The binder, an antibody Fv, covers a patch of strands and adjoining loops on a bacterial lipoyl-binding domain-containing protein. All structures and changes in binding described here come from computation, not experiment.

Target sequence: MPNTVIKMPQLGESVAEGTIGRWLKKPGDRVERDEPLVEIQTDKVNAEVPSPVAGILQQILLPEGTTASVKTDMAIIGDESPDAASPPSASDAPGAQGPEGTTSQRTPLRRRR

Starting design: VH: QVQLQQSGAELVKPGASVKLSCKASGYSFTLSAFYWVKQRPGQGLEWIGEINPLNGKTNFNEKFKSKATLTVDKSSSTAYMQLSSLTSEDSAVYYCTRIVEGFYWGQGTLVTVSA VL: DIQMTQSPASLSVSVGETVTITCRASENIYRMVAWYQQKQGKSPQLLVYAANRLADGVPSRFSGSGSGTQYSLKINSLQSEDFGSYYCQHYWRSPWTFGGGTKLEIK

Predicted structure:
Amino acid sequence: MPNTVIKMPQLGESVAEGTIGRWLKKPGDRVERDEPLVEIQTDKVNAEVPSPVAGILQQILLPEGTTASVKTDMAIIGDESPDAASPPSASDAPGAQGPEGTTSQRTPLRRRR
Amino acid sequence: QVQLQQSGAELVKPGASVKLSCKASGYSFTLSAFYWVKQRPGQGLEWIGEINPLNGKTNFNEKFKSKATLTVDKSSSTAYMQLSSLTSEDSAVYYCTRIVEGFYWGQGTLVTVSA
Amino acid sequence: DIQMTQSPASLSVSVGETVTITCRASENIYRMVAWYQQKQGKSPQLLVYAANRLADGVPSRFSGSGSGTQYSLKINSLQSEDFGSYYCQHYWRSPWTFGGGTKLEIK
Repeated sequence: MPNTVIKMPQLGESVAEGTIGRWLKKPGDRVERDEPLVEIQTDKVNAEVPSPVAGILQQILLPEGTTASVKTDMAIIGDESPDAASPPSASDAPGAQGPEGTTSQRTPLRRRR
Repeated sequence: QVQLQQSGAELVKPGASVKLSCKASGYSFTLSAFYWVKQRPGQGLEWIGEINPLNGKTNFNEKFKSKATLTVDKSSSTAYMQLSSLTSEDSAVYYCTRIVEGFYWGQGTLVTVSA
Repeated sequence: DIQMTQSPASLSVSVGETVTITCRASENIYRMVAWYQQKQGKSPQLLVYAANRLADGVPSRFSGSGSGTQYSLKINSLQSEDFGSYYCQHYWRSPWTFGGGTKLEIK
């Protein structure tokens, strides 16, 4: 299953941003669809935000107390445990991993002059 | 653009109290927590505690729980830290910081405790 | 409390060199780590968060890595403006704690 990037939701018609109040899961936890992931505070309401998918919470991207705009990436859910992963690469972008991010060195073809 | 303007330097005597301020602008005052950090001269950073400006709830590093009192004033968009029973160990620069899609720091307030 | 052990405490290097600073957490912090640069007399400035994400405006010669309890900040091709102190910080669970710092000096 491809990774799912969890984004800051719009919690009201005029709400443009929210604050991470508390993460209710830790990386490595299995989550079910609709299971609460994170408490979000806005200037109007507090709400628990459910997971849109089942899977393993792989990474938390925003710390508790962070204020972020709607649609900002907050977390990554997928199939693999985060502790089994290689160290995060420079291309640890949420959701998609293009081949160029970790393109291996080609076998050097040293040419004579 | 988030800005945090801290109060000016303080020179105080041992046993006194001092109240430091951190005025916020450029973002909602009640959404982001205020964090306070201590740095003694030539030394590292210590987290003191935090206050949620929406509801006033605090959380402290246990080392500072009896030393620091955190409050907020919504009408002036200002967070406060009072340091009590000052000793020479309290001589430091004190920073406020907020997290708004990044970590924003005030300029720091130097407190010097001298007999 | 989660302790952050940062090394080295100081480092004397030349412009153009590559530097690696490490932080070890006393328990898993799930990549909830930030790195800061502090110039003398100035407040700390965020370089990296979430272990490997660059803050806005930070040059690409800075990079962060790590997972579990082991984390690193790397500075490629050191510039004269990179000298100062560097700190790691975890922000997984309260209380947040800082590494002891690394003073980076010109050789």

Numbering is sequential along each chain, not by an antibody scheme. Binder residues carry VH or VL, and unlabelled residues belong to the target. Initially, VH Ile99, VL Met32 and VL Tyr91 gather around Pro63, with VL reaching to Lys26 and Leu61, and VH to Glu17 and Ser69. Each step modifies the parent sequence, the best design so far.

Once VH isoleucine 99 is changed to threonine, the binder is predicted to grip about as tightly as the parent sequence does. In CDR-H3, packing against Pro63 and Thr66 gives way to a hydrogen bond with Thr66, and a shift in pose lets the VH Ala33 backbone bond to Gly65. Gains and losses may cancel, and isoleucine stays.

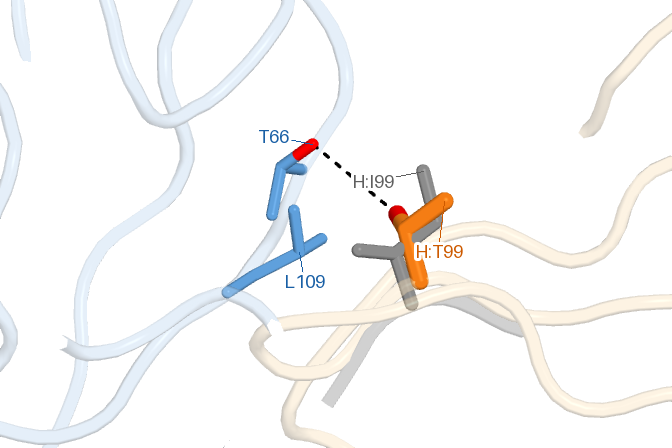
VH isoleucine 99 to threonine near Thr66, with the old side chain gray, the new one orange and target residues blue. Dashes in these pictures mark polar contacts in a single prediction; the description keeps to bonds found in a majority of the models.

For VH tyrosine 27 to histidine, VH tyrosine 35 to tryptophan and VL tryptophan 96 to proline, the modelled result is impaired binding. VH Tyr27 has no lasting contact, while VH Tyr35 and VL Trp96 graze Glu64. The variant cannot be placed reliably, so crowding or loop distortion is only a possible cause. The swaps are dropped.

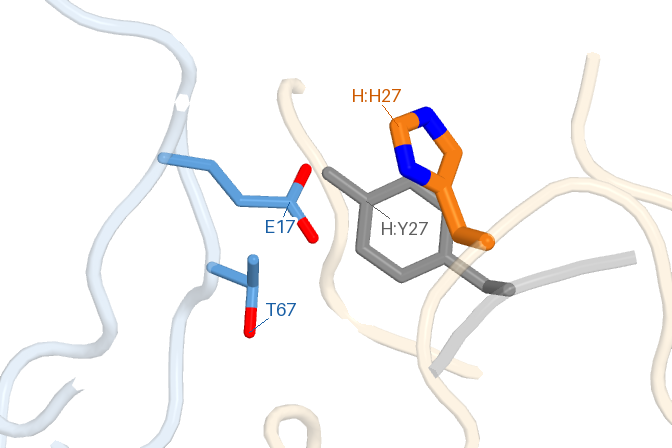
VH tyrosine 27 to histidine, with Glu17 and Thr67.

When it comes to VL tyrosine 30 to valine, VL arginine 31 to leucine and VL arginine 53 to tryptophan, predicted binding gets worse. In the parent sequence, which is retained, VL Tyr30 lies against Lys26 and Pro27, VL Arg31 brushes Gln59, and VL Arg53 rests on Leu61. This packing may suffer, but the new pose is uncertain.

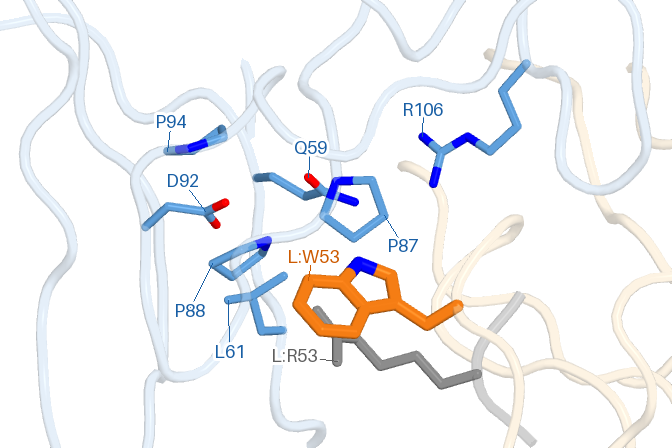
VL arginine 53 to tryptophan, with Gln59, Leu61 and Asp92.

It seems from the model that VL tyrosine 30 to phenylalanine with VL arginine 53 to glycine is highly unfavorable to binding. The pair removes a hydroxyl from the ring beside Lys26 and the whole side chain covering Leu61. The latter is the larger chemical change, but neither is tested alone and no dependable pose emerges. Both are discarded.

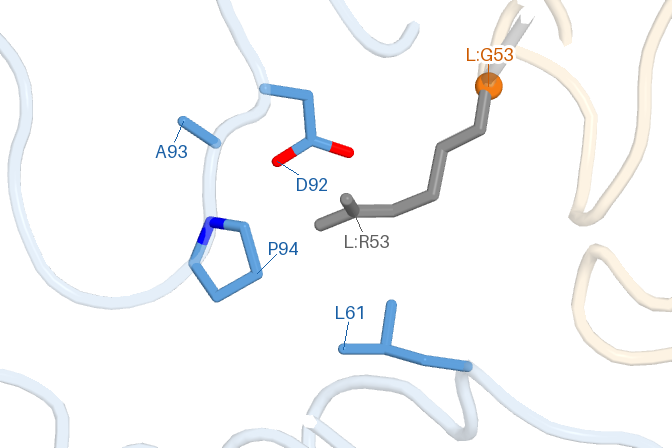
VL arginine 53 to glycine, overlaid on the earlier pose near Leu61 and Asp92.

If we introduce VH leucine 31 to isoleucine and VL arginine 53 to glutamine, we expect looser binding. The original residues lean on Glu17 and Leu61, respectively. Altered branching or a shorter, neutral side chain might fit less well, though the variant's placement is too doubtful to tell. The parent sequence stands.

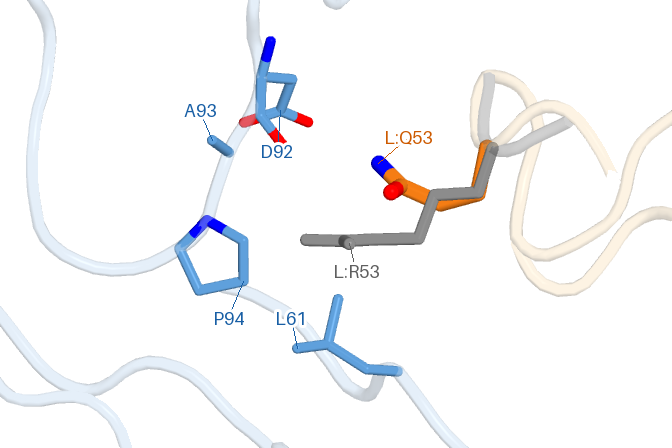
VL arginine 53 to glutamine, overlaid on the earlier pose near Leu61 and Asp92.

Once VH leucine 31 to tyrosine, VL tyrosine 30 to aspartate and VL arginine 31 to glycine are made, the computed grip is far looser. The swaps replace side chains that meet Glu17, Lys26 and Pro27, and faintly Gln59. A small carboxylate is plausibly a poor substitute for a ring against proline, but no trustworthy pose supports this. None is kept.

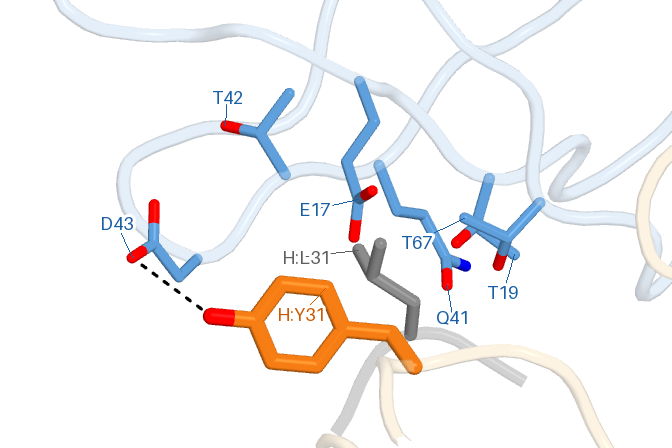
VH leucine 31 to tyrosine, with Glu17, Thr19, Thr42 and Asp43.

For VH phenylalanine 103 to tryptophan with VL tyrosine 91 to isoleucine, the model returns greatly improved binding. Neither ring at VH 103 makes a stable target contact, and both residues at VL 91 touch Pro63. The pose shifts, however, adding hydrogen bonds from the VH Ala33 backbone and from VH Tyr35 to the backbones of Gly65 and Glu64, respectively. VL Tyr30 leaves Lys26, VL Trp92 leaves Ile60, and VH Glu101 nears the like-charged Glu17. Better seating on the Pro63 loop may outweigh these costs, though neither swap can be credited alone. Both enter the parent sequence.

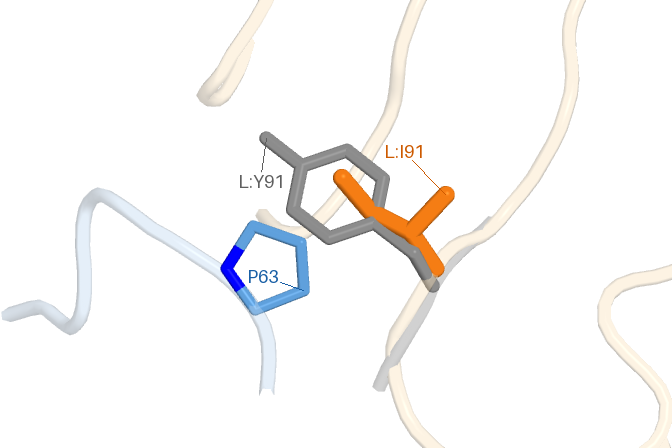
VL tyrosine 91 to isoleucine at Pro63, with the old binder overlaid on the new pose.

As for VL tyrosine 49 to aspartate, predicted binding gets much worse. This framework tyrosine only skims Leu61, and aspartate holds no contact, yet VH Ile99 slips off Pro63 and VH Val100 off Thr67, even as VL Tyr30 regains Lys26. The ring may support CDR-H3 indirectly, and it is retained.

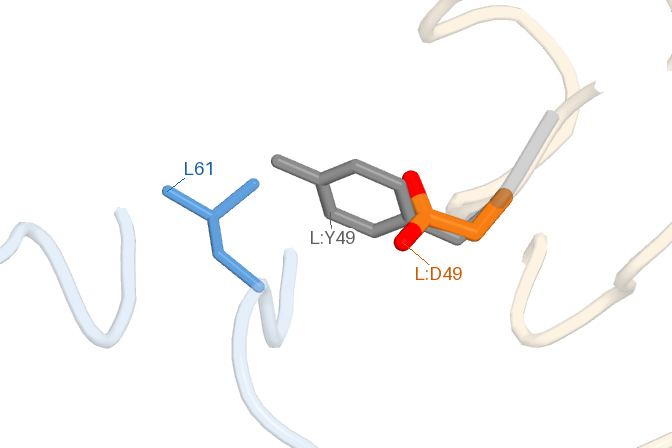
VL tyrosine 49 to aspartate, with Leu61.

Placed in the parent sequence, VH valine 100 to arginine appears strongly unfavorable to modelled binding. Valine sits against Thr67, whereas arginine forms a salt bridge with Glu17, and VH Glu101 is no longer close to that acid. Compact packing on the strand seems to matter more than the charge pair, so valine stays.

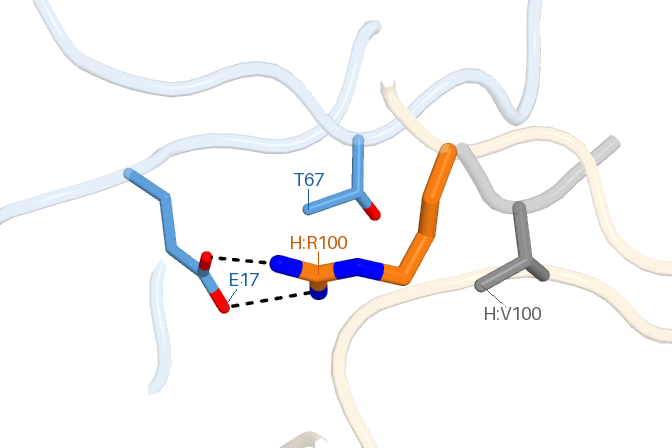
VH valine 100 to arginine, with Glu17 and Thr67.

If we introduce VH leucine 31 to glycine, VH valine 100 to glycine and VL isoleucine 91 to tyrosine, the prediction is looser binding. VH Leu31, by now against Thr42 and Asp43, and VH Val100, against Thr67, give way to glancing contacts in a different pose. The restored tyrosine still meets Pro63. Lost packing and added flexibility are likely costs, and the set is dropped.

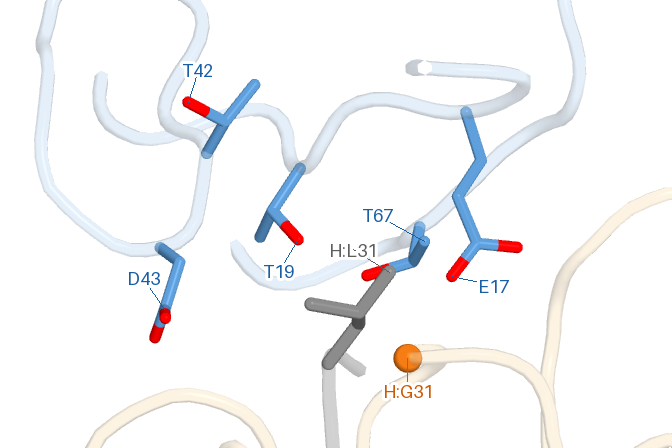
VH leucine 31 to glycine, with Thr19, Thr42, Asp43 and Thr67.

Once VH tyrosine 27 is changed to tryptophan, the binder is expected to hold about as tightly as before. Tyrosine touches Glu17 in the current pose, while tryptophan finds no consistent partner, suggesting that this contact contributes little. The swap is not adopted.

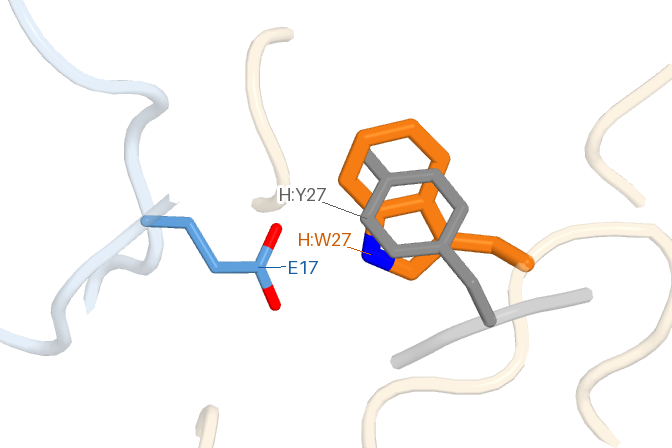
VH tyrosine 27 to tryptophan, with Glu17.

For VH glutamate 101 to asparagine, the computed result is improved binding. Asparagine preserves the backbone hydrogen bond with Thr67 and the hydrogen bonds to Ser69, while its packing moves from Ser69 to Ala68. VH Trp103 also reaches Leu62. The neutral amide probably helps by keeping the polar contacts without repelling Glu17, and it joins the parent sequence.

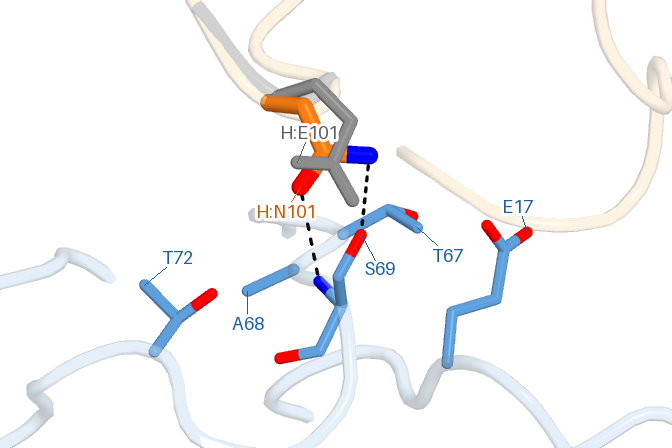
VH glutamate 101 to asparagine, with Glu17, Thr67, Ala68 and Ser69.

When it comes to VH leucine 31 to histidine, VL arginine 31 to leucine and VL tryptophan 92 to methionine, modelled binding gets worse. Histidine turns faint contacts into packing with Thr19, Thr42 and Asp43 and a hydrogen bond to Asp43. VL Leu31 stays on Gln59, while VL Met92 keeps Pro27 but loses Lys26. That loss or the different pose may outweigh the gains, and the set is rejected.

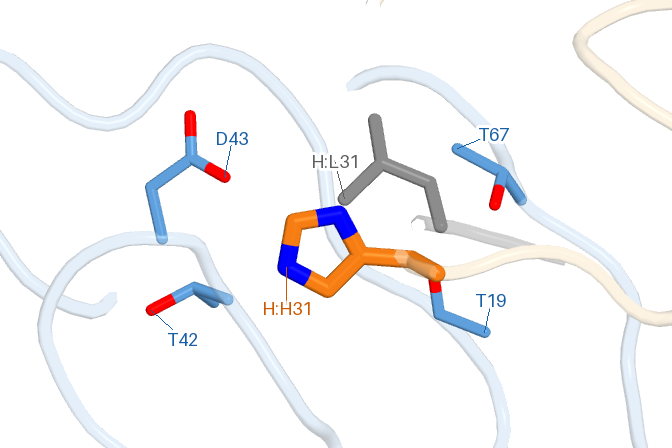
VH leucine 31 to histidine near Thr19, Thr42 and Asp43, with the old binder overlaid.

It seems that VH isoleucine 99 to glutamine, VH asparagine 101 to aspartate and VL isoleucine 91 to tyrosine are together very unfavorable to predicted binding. Glutamine gains a hydrogen bond to Thr66 but leaves Pro63, which the tyrosine still touches. Aspartate keeps only the backbone bond to Thr67, losing Ala68 and Ser69, and VH Trp103 parts from Leu62. A weaker hold on both loop and strand is a plausible cause, and the parent sequence remains.

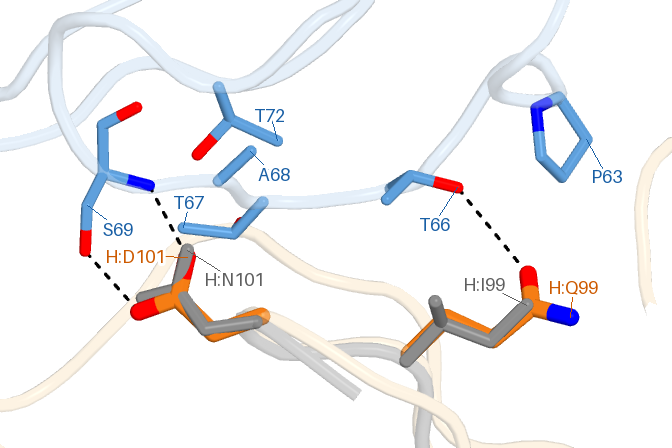
VH asparagine 101 to aspartate and VH isoleucine 99 to glutamine near Pro63, Thr66 and Ser69, with the old binder overlaid.

If we introduce VH phenylalanine 29 to arginine, VH alanine 33 to lysine and VL arginine 31 to leucine, we expect tighter binding. VH 29 has no persistent contact before or after. VH Lys33 keeps the backbone bond to Gly65 and adds packing there, while VL Leu31 lies on Gln59 as arginine does. In the shifted pose, VL Tyr30 recovers Lys26 and VL Asn52 bonds to Gln59, although VH Trp103 loses Leu62 and VL Arg53 its salt bridge with Asp73. VL Leu31 also occurs in rejected sets, so credit goes only to the combination, which is carried forward.

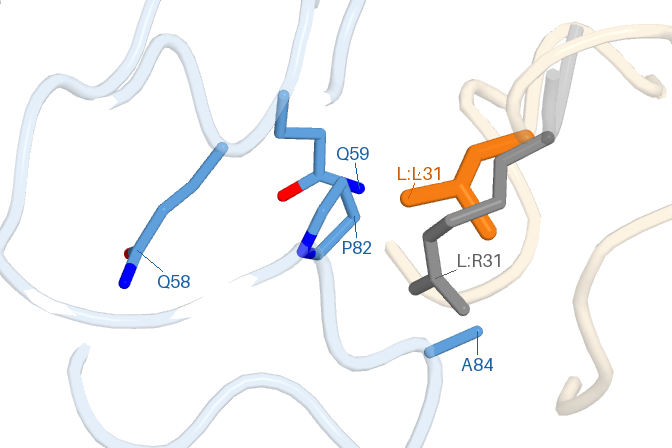
VL arginine 31 to leucine near Gln58 and Gln59, with the old binder overlaid.

The best design overall, predicted to bind far better than the start, carries VH Arg29, VH Lys33, VH Asn101, VH Trp103, VL Leu31 and VL Ile91.

Final design: VH: QVQLQQSGAELVKPGASVKLSCKASGYSRTLSKFYWVKQRPGQGLEWIGEINPLNGKTNFNEKFKSKATLTVDKSSSTAYMQLSSLTSEDSAVYYCTRIVNGWYWGQGTLVTVSA VL: DIQMTQSPASLSVSVGETVTITCRASENIYLMVAWYQQKQGKSPQLLVYAANRLADGVPSRFSGSGSGTQYSLKINSLQSEDFGSYYCQHIWRSPWTFGGGTKLEIK

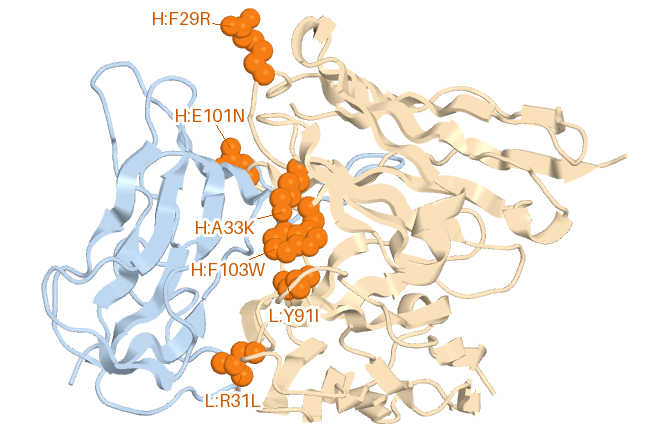
The final complex, with the target pale blue, the binder pale orange and side chains that differ from the start as orange spheres.

The predictions favor a nonpolar enclosure for Pro63, supplied by VH Ile99, VH Trp103, VL Met32, VL Ile91 and VL Trp96. Alongside it, they favor hydrogen bonds along Glu64 to Ser69, from VH Tyr35, the VH loop backbones and a neutral amide at VH 101, with compact VH Val100 against Thr67. At the flanks, the favored design keeps aromatic VL Tyr30 and VL Trp92 on Lys26, long VL Arg53 across Gln59 and Leu61, and aliphatic VH Leu31 by Thr42, though these positions are varied only in combinations. The predictions argue against acids at VH 101 or VL 49, arginine at VH 100 and, less certainly, tyrosine at VL 91 or glycine in place of side chains that pack against the target.